# Side-chain replacements in a minibinder against HigB

An aspartate on a helix of the endoribonuclease HigB, from Victivallis, lies at the centre of the site examined here. Other acidic residues flank it, with lysines to one side and a patch of leucine and alanine nearby. The binder is a helical miniprotein of 67 residues. All structures and binding effects described here are predicted by computation, and none is a laboratory measurement.

Target sequence: MIESFKQKELEKFFLTGKGKIPQPVHRKRVEKILDLLDAATVPENMNFPGSGFHKLQPPTADRYAVSVSGNWRICFIFRNGNADQVEYIDYH

Starting binder sequence: QEEEEEEDIEELKRWIKSLVQEIEELLKNGSSKSPATLRRIEFLIKLIARLLRRLFRRMQELAQQQQ

Computed backbone of the complex, before any changes:
């Protein structure tokens, strides 16, 4: 379950479908990723085909990323069955 | 706009159907009793429940636009 977001507009988008997010052309994919993340019980549930799912450094931070498009990622902390600090960012 | 919302609803329906089909395949296979298989089924159930709520909200929004 998603417990928190780093970005108010991303949270509004998740809860209502209305918030503004970067690259509006990818709105459907971001929505899909957030739906998957809210249902997830382990981080590996986010390792779906085409996800680019991987753990970020340092490994002790329990941070993960999933690709949206190009360098854009959904990043999150996953601990104890919950996702925290969810953000949609341009990541290099 | 209304056409995009109808397409979104159809995409949700297709996704939900595919998840139900995955559960059916997991239940038919002899491995359905493994803890990993049961955890996968649990995840799929949670996802389907979330998508059904989203589908219903989209259908309500579309019905309001046709007022």

That aspartate is target D35. From the binder's second helix, R50, R54 and R58 form salt bridges along the acidic row of target D38, D35 and E31, while F43, K46 and L47 gather around target A39. On the binder's first helix, D8 and E11 pair with target K28, and W15 rests against target K32 and L36.

Each design is built from and compared with the reference, the best design up to that point, which is initially the starting binder. Replacement positions always refer to the binder.

## L to M at position 47 and R to Y at position 50

With these replacements in the second helix, the binder is expected to bind far less tightly, and no reliable binding arrangement emerges. In the reference, L47 lies against target D35, L36 and A39, while R50 touches target F14 and forms salt bridges with D35 and D38. Tyrosine cannot supply that positive charge, a plausible cause, but the methionine may also contribute.

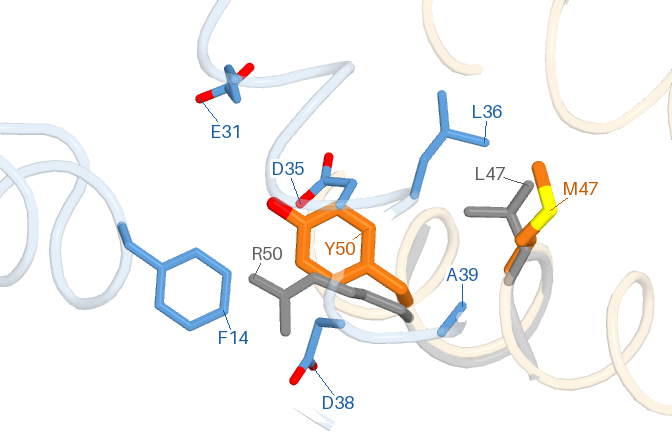
L to M at position 47 and R to Y at position 50, overlaid on the earlier pose near target D35, D38 and A39, with old side chains gray, new ones orange and target residues blue. In every panel, a dashed line is a polar contact in that particular model; a bond that most other predictions lack is treated as absent in the text.

## R to Q at position 57

This replacement, late in the second helix, yields a predicted tighter binder. The arginine only grazes target L15, whereas the shorter, neutral glutamine grazes both L15 and T16. Binder R50 also gains a hydrogen bond to the backbone of target F14, and binder L47 loses contact with target D35. An amide may suit this uncharged edge better. The design becomes the reference.

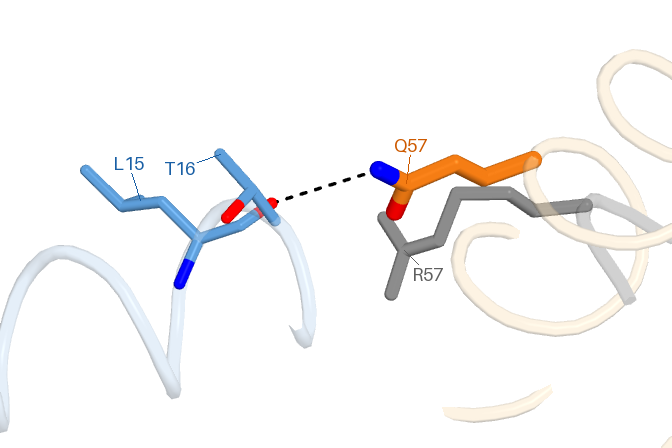
R to Q at position 57, beside target L15 and T16.

## R to E at position 54

The variant with glutamate at 54 looks like a large step backward in predicted binding. The original arginine projects from the second helix to form salt bridges with target E31 and D35. Reversing its charge would set a carboxylate against that acidic pair, which probably explains why the complex can no longer be modelled with confidence.

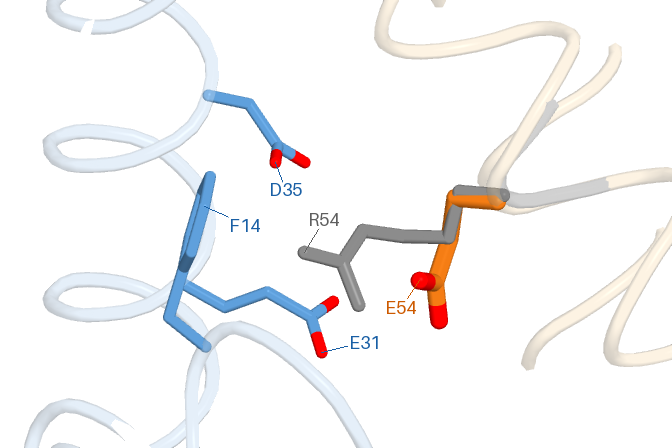
R to E at position 54, overlaid on the earlier pose near target E31 and D35.

## K to E at position 46 and R to Q at position 54

With this pair, the binder is expected to bind much more weakly, again without a dependable pose. Binder K46 normally lies against target A39 and T41. Glutamine at 54 cannot reproduce the arginine's salt bridges, and glutamate at 46 adds negative charge to a helix facing an acidic surface. Either could be responsible.

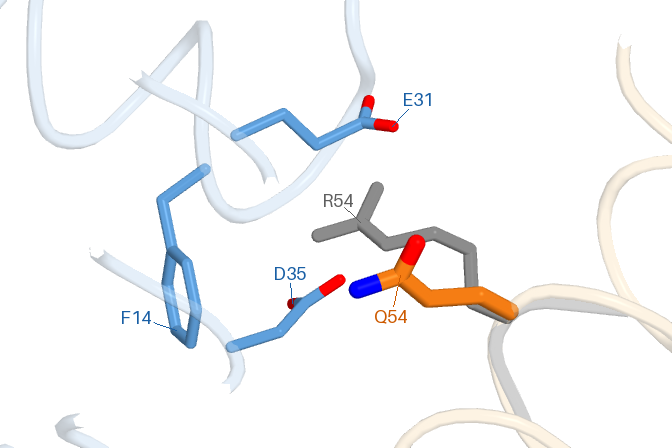
R to Q at position 54, overlaid on the earlier pose near target E31 and D35.

## F to Y at position 43

Tyrosine here gives a predicted looser binder than the reference. Both rings sit against target A39, A40 and N45, and binder R54 even gains packing against target D35, so the contacts do not explain the decline. The added hydroxyl may be costly to shield from water beside the alanines.

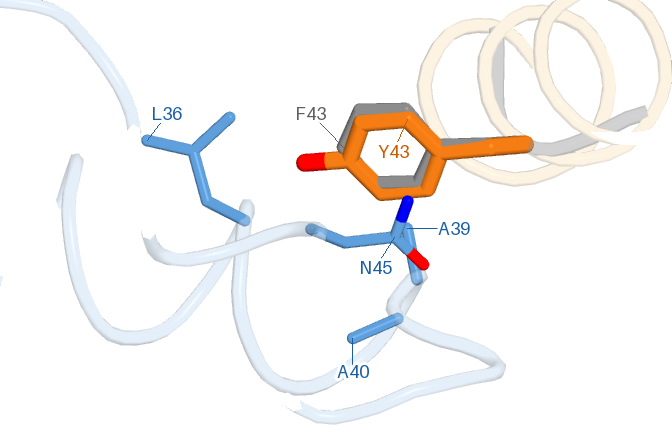
F to Y at position 43, near target A39, A40 and N45.

## K to R at position 46 and L to K at position 51

This variant looks like a step backward in modelled affinity. R46 keeps the lysine's contacts with target A39 and T41, while K51 exchanges the leucine's packing on target D35 for a salt bridge. Binder F43 gains contact with target L36 and binder L47 with target D35, but binder W15 loses target L36. An extra ion pair may not repay the cost of partly burying a charge, although the two replacements cannot be separated.

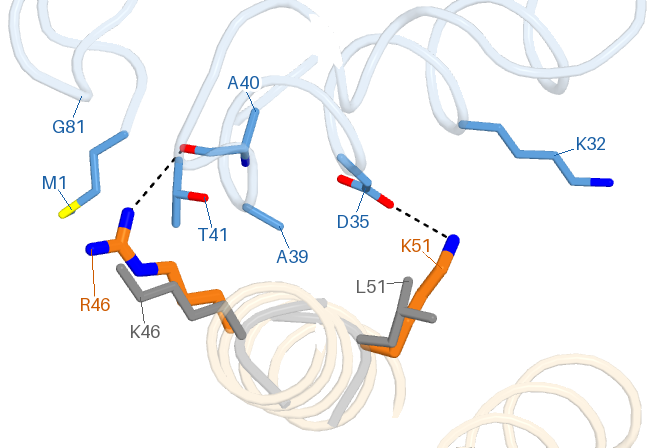
K to R at position 46 and L to K at position 51, near target D35, A39 and T41.

## R to K at position 58

With lysine at this end of the second helix, the binder is expected to bind more tightly. Both side chains form a salt bridge with target E31, so the source of the gain is not apparent from the contacts. A simple amine evidently suffices for that pairing. The replacement is carried into the reference.

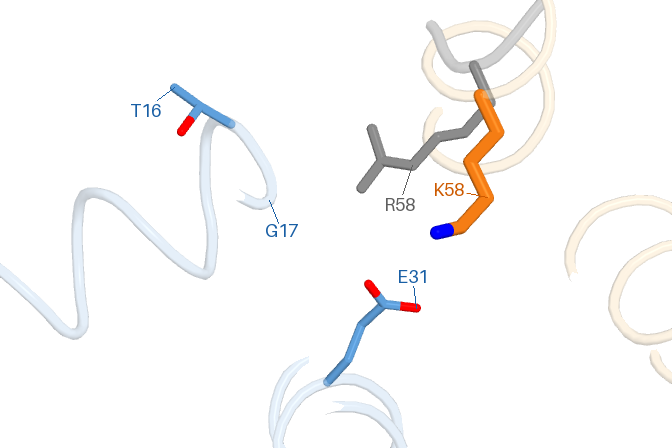
R to K at position 58, beside target E31.

## E to L at position 5 and R to Q at position 39

Together, these replacements produce a predicted tighter binder. Position 5, in the first helix, has no lasting target contact with either residue. In the second helix, Q39 settles against target V42, where the arginine had no stable partner, while binder R54 loses its salt bridge to target E31. A neutral side chain may sit more easily beside valine, but neither replacement can be credited alone. Both enter the reference.

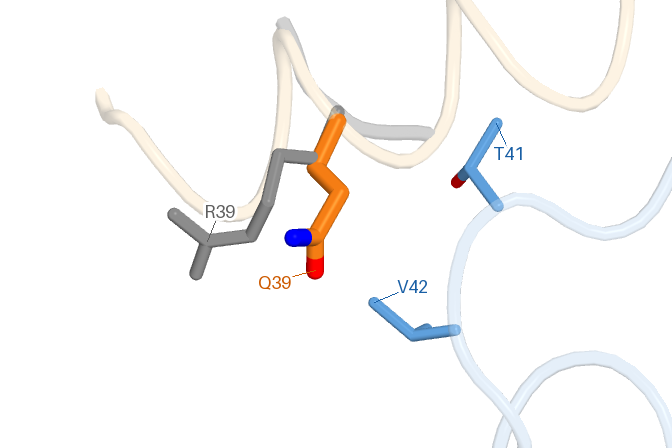
R to Q at position 39, beside target T41 and V42.

## V to I at position 20

The isoleucine variant looks essentially unchanged in predicted binding. Neither residue engages the target from this part of the first helix, and both are branched and nonpolar. The reference keeps valine.

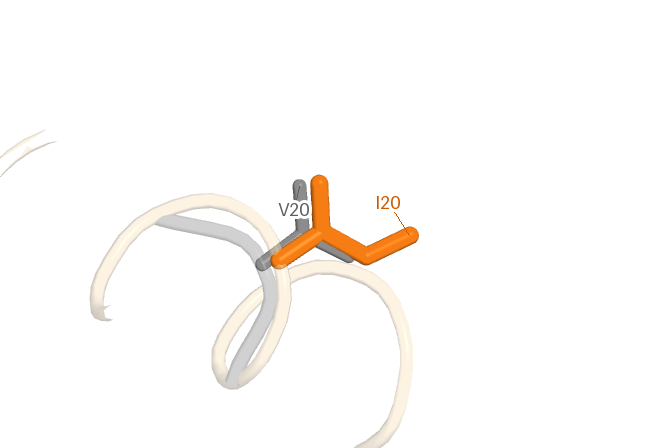
V to I at position 20, with no target residue close enough to draw.

## K to Q at position 46 and L to I at position 47

With these adjacent replacements, the binder is expected to bind far less tightly. Q46 retains target A39 but loses T41, and I47 meets target L36 and A39 as the leucine does. Binder Q39 separates from target V42 and binder L51 from target D35, although binder E11 gains a salt bridge with target K32. Isoleucine branches close to the backbone and may disturb how the helix seats, but the glutamine could share responsibility.

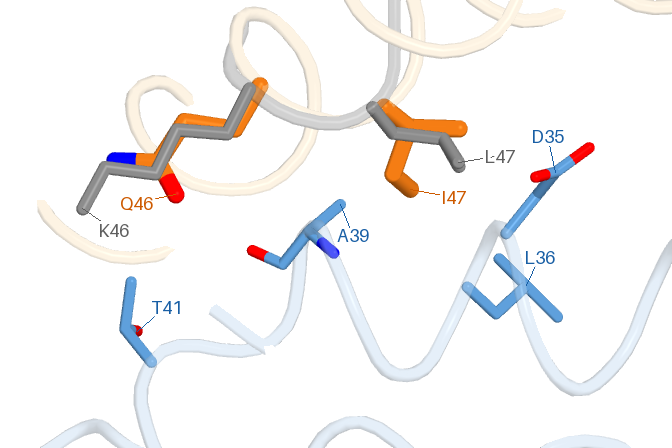
K to Q at position 46 and L to I at position 47, near target L36, A39 and T41.

## Q to F at position 57

Phenylalanine here gives a predicted looser binder. In the current reference, Q57 rests against target T16 and hydrogen-bonds to its backbone. The ring cannot make that bond and merely brushes target L15. Binder R54 regains its salt bridge with target E31 but loses a hydrogen bond to the backbone of target F14. This edge seems to reward a compact, neutral hydrogen-bonding group.

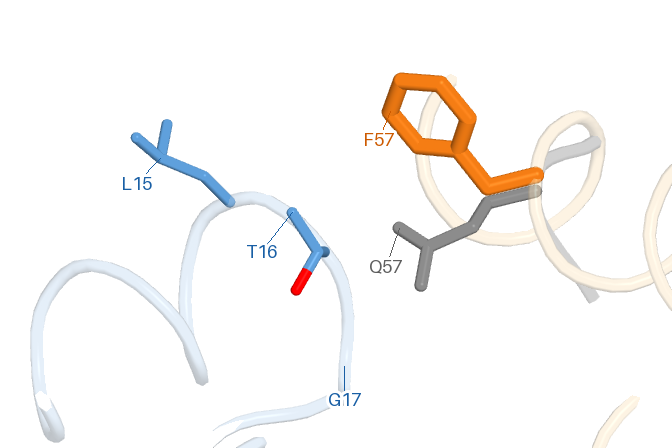
Q to F at position 57, near target L15, T16 and G17.

## F to A at position 56

The alanine variant looks equivalent to the reference in modelled affinity. Although position 56 is on the second helix, neither residue holds a contact with the target, so removing the ring appears to cost the interface nothing. The replacement is not retained.

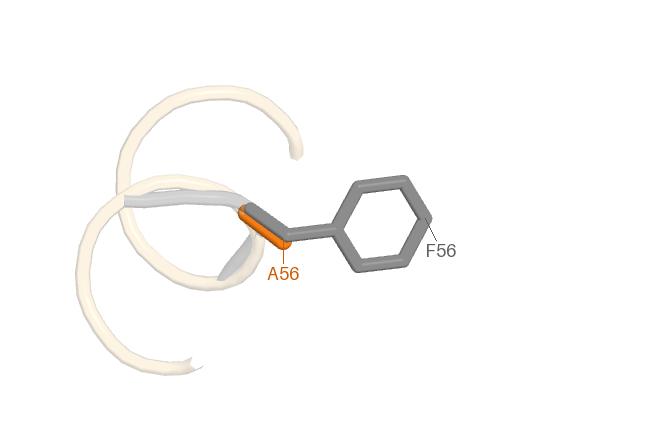
F to A at position 56, with no target residue close enough to draw.

## Q to V at position 60

With valine near the end of the second helix, the binder is expected to bind about as tightly. Both side chains stay clear of the target, so the change in polarity has little to act on. Glutamine remains.

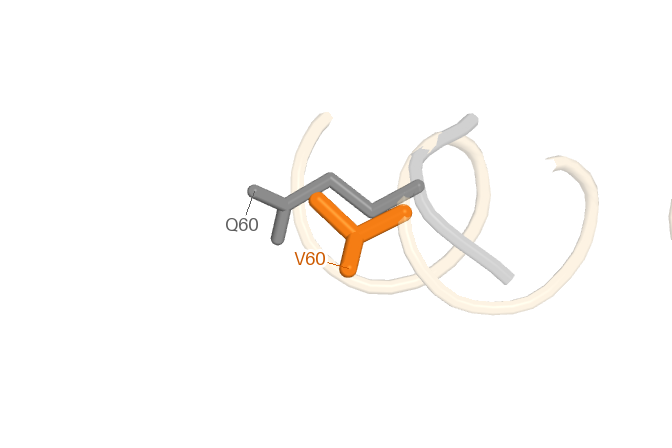
Q to V at position 60, with no target residue close enough to draw.

## K to L at position 46

Leucine here yields a binder predicted to be about as tight as the reference. It keeps contact with target A39 and gives up T41, which suggests that the lysine's carbon chain matters more than its charge. Since that same contact is lost with Q46, suspicion in the earlier pair shifts toward I47, though glutamine is more polar than leucine and is not cleared. The reference keeps lysine.

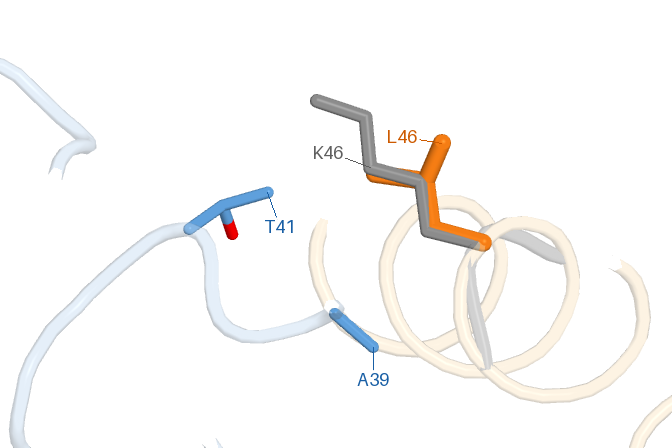
K to L at position 46, beside target A39 and T41.

## F to S at position 43

The serine variant looks like a major setback in predicted binding. Small and polar, it loses the ring's hold on target A39, A40 and N45. Binder E11, Q39 and E42 also lose their respective contacts with target K28, V42 and T41. Such widespread losses suggest that the phenylalanine helps seat the whole binder.

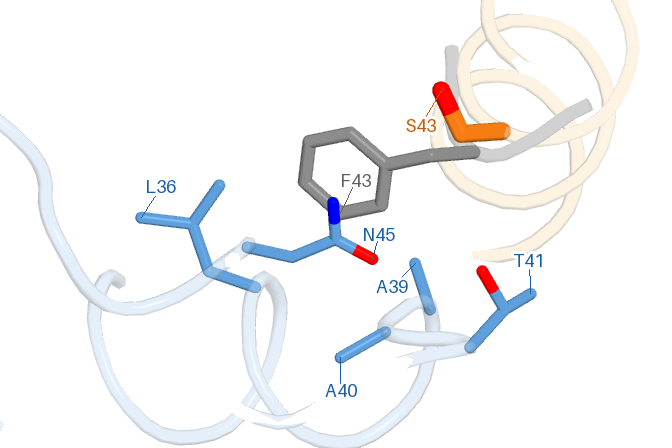
F to S at position 43, near target A39, A40 and N45.

## K to I at position 46 and R to K at position 50

With this pair, the binder is expected to bind roughly as tightly. I46 keeps only target A39. K50 preserves the salt bridge to target D38 and touches A39, but gives up F14 and D35. Binder Q57 gains a hydrogen bond to the backbone of target L15, while binder E42 loses target T41. A positive charge near D38 may be sufficient in this combination. Neither replacement is kept.

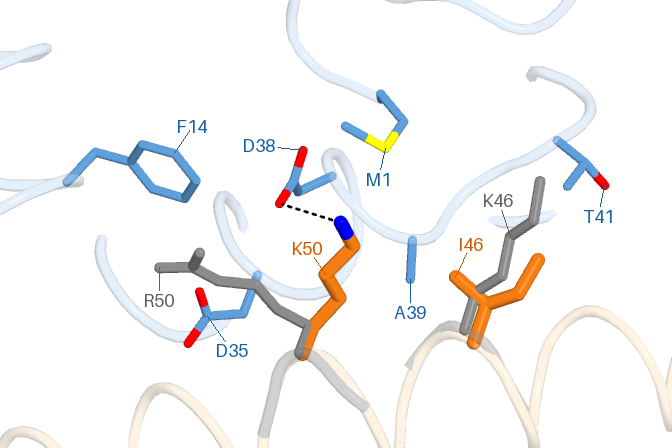
K to I at position 46 and R to K at position 50, near target D35, D38 and A39.

## F to M at position 43

Methionine here produces a predicted looser binder. It only skims target A39, A40, T41 and N45. Binder Q39 and E42 lose target V42 and T41, although binder R54 recovers its salt bridge with target E31. A flexible nonpolar chain seems an incomplete substitute for a broad, rigid ring.

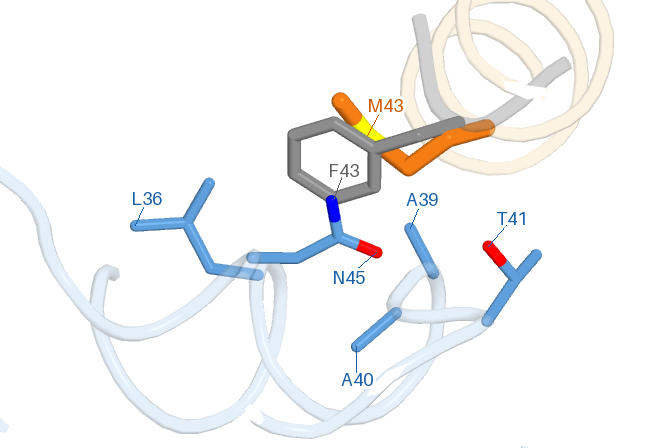
F to M at position 43, near target A39, A40, T41 and N45.

## R to L at position 53

The leucine variant looks neither better nor worse in predicted binding. The arginine makes only glancing contact with target D38, and leucine has no stable partner. Proximity to an acid apparently counts for little without a salt bridge. The reference is unchanged.

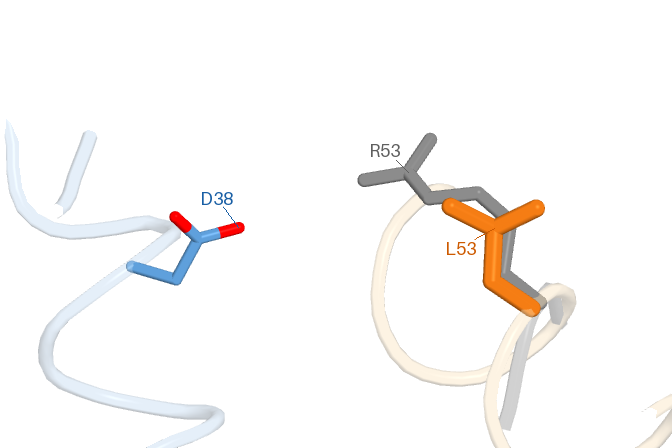
R to L at position 53, near target D38.

## Q to M at position 39

With methionine, the binder is expected to bind about as tightly. The glutamine's contact with target V42 becomes a light touch, and the more hydrophobic side chain brings no evident benefit at this margin of the site. Glutamine stays.

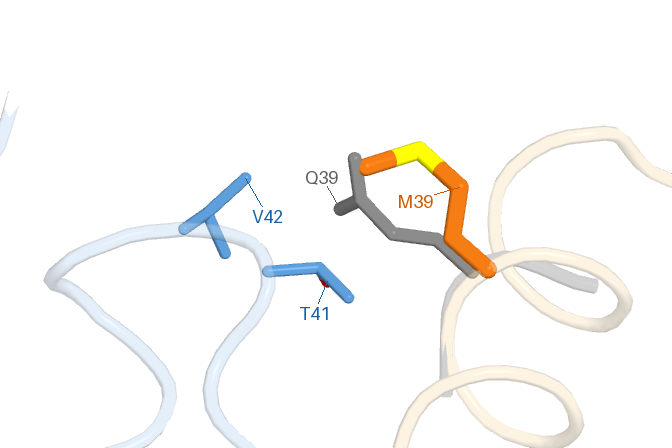
Q to M at position 39, beside target T41 and V42.

## The resulting binder and what HigB favors

The best design carries E to L at position 5, R to Q at positions 39 and 57, and R to K at position 58. It is predicted to bind far more tightly than the starting binder, with a confidently modelled interface.

Final binder sequence: QEEELEEDIEELKRWIKSLVQEIEELLKNGSSKSPATLQRIEFLIKLIARLLRRLFQKMQELAQQQQ

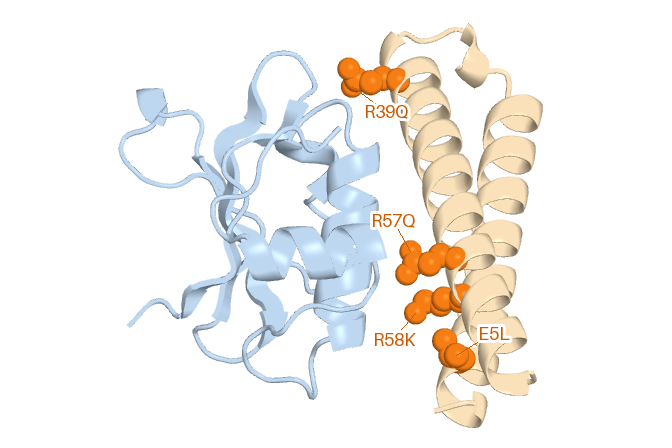
The final complex, with the target pale blue, the binder pale orange and side chains that differ from the start as orange spheres.

The predictions favor a helix that presents positive charges to the target's acidic row: arginine at 54 for D35, arginine or possibly lysine at 50 for D38, and lysine at 58 for E31. Beside these, they favor phenylalanine at 43 over target A39, A40 and N45, and a side chain with a substantial nonpolar stretch, such as lysine or leucine, at 46. The leucines at 47 and 51 are best kept, though each is replaced only as part of a pair.

At the edges, the predictions favor glutamine at 57 for the backbone of target T16, and accept glutamine or methionine at 39 beside target V42. Binder D8, E11 and W15 supply acidic and aromatic partners for target K28, K32 and L36, but remain untested. Positions 20, 53, 56 and 60 tolerate the replacements examined.

The changes to avoid, on these predictions, are reversing the charge at 54, placing an aromatic ring at 57, and exchanging the phenylalanine at 43 for a smaller, more flexible or more polar residue. Neutralizing 50 or 54, or introducing a charge at 51, also warrants caution, since each appears only in paired designs predicted to bind more weakly.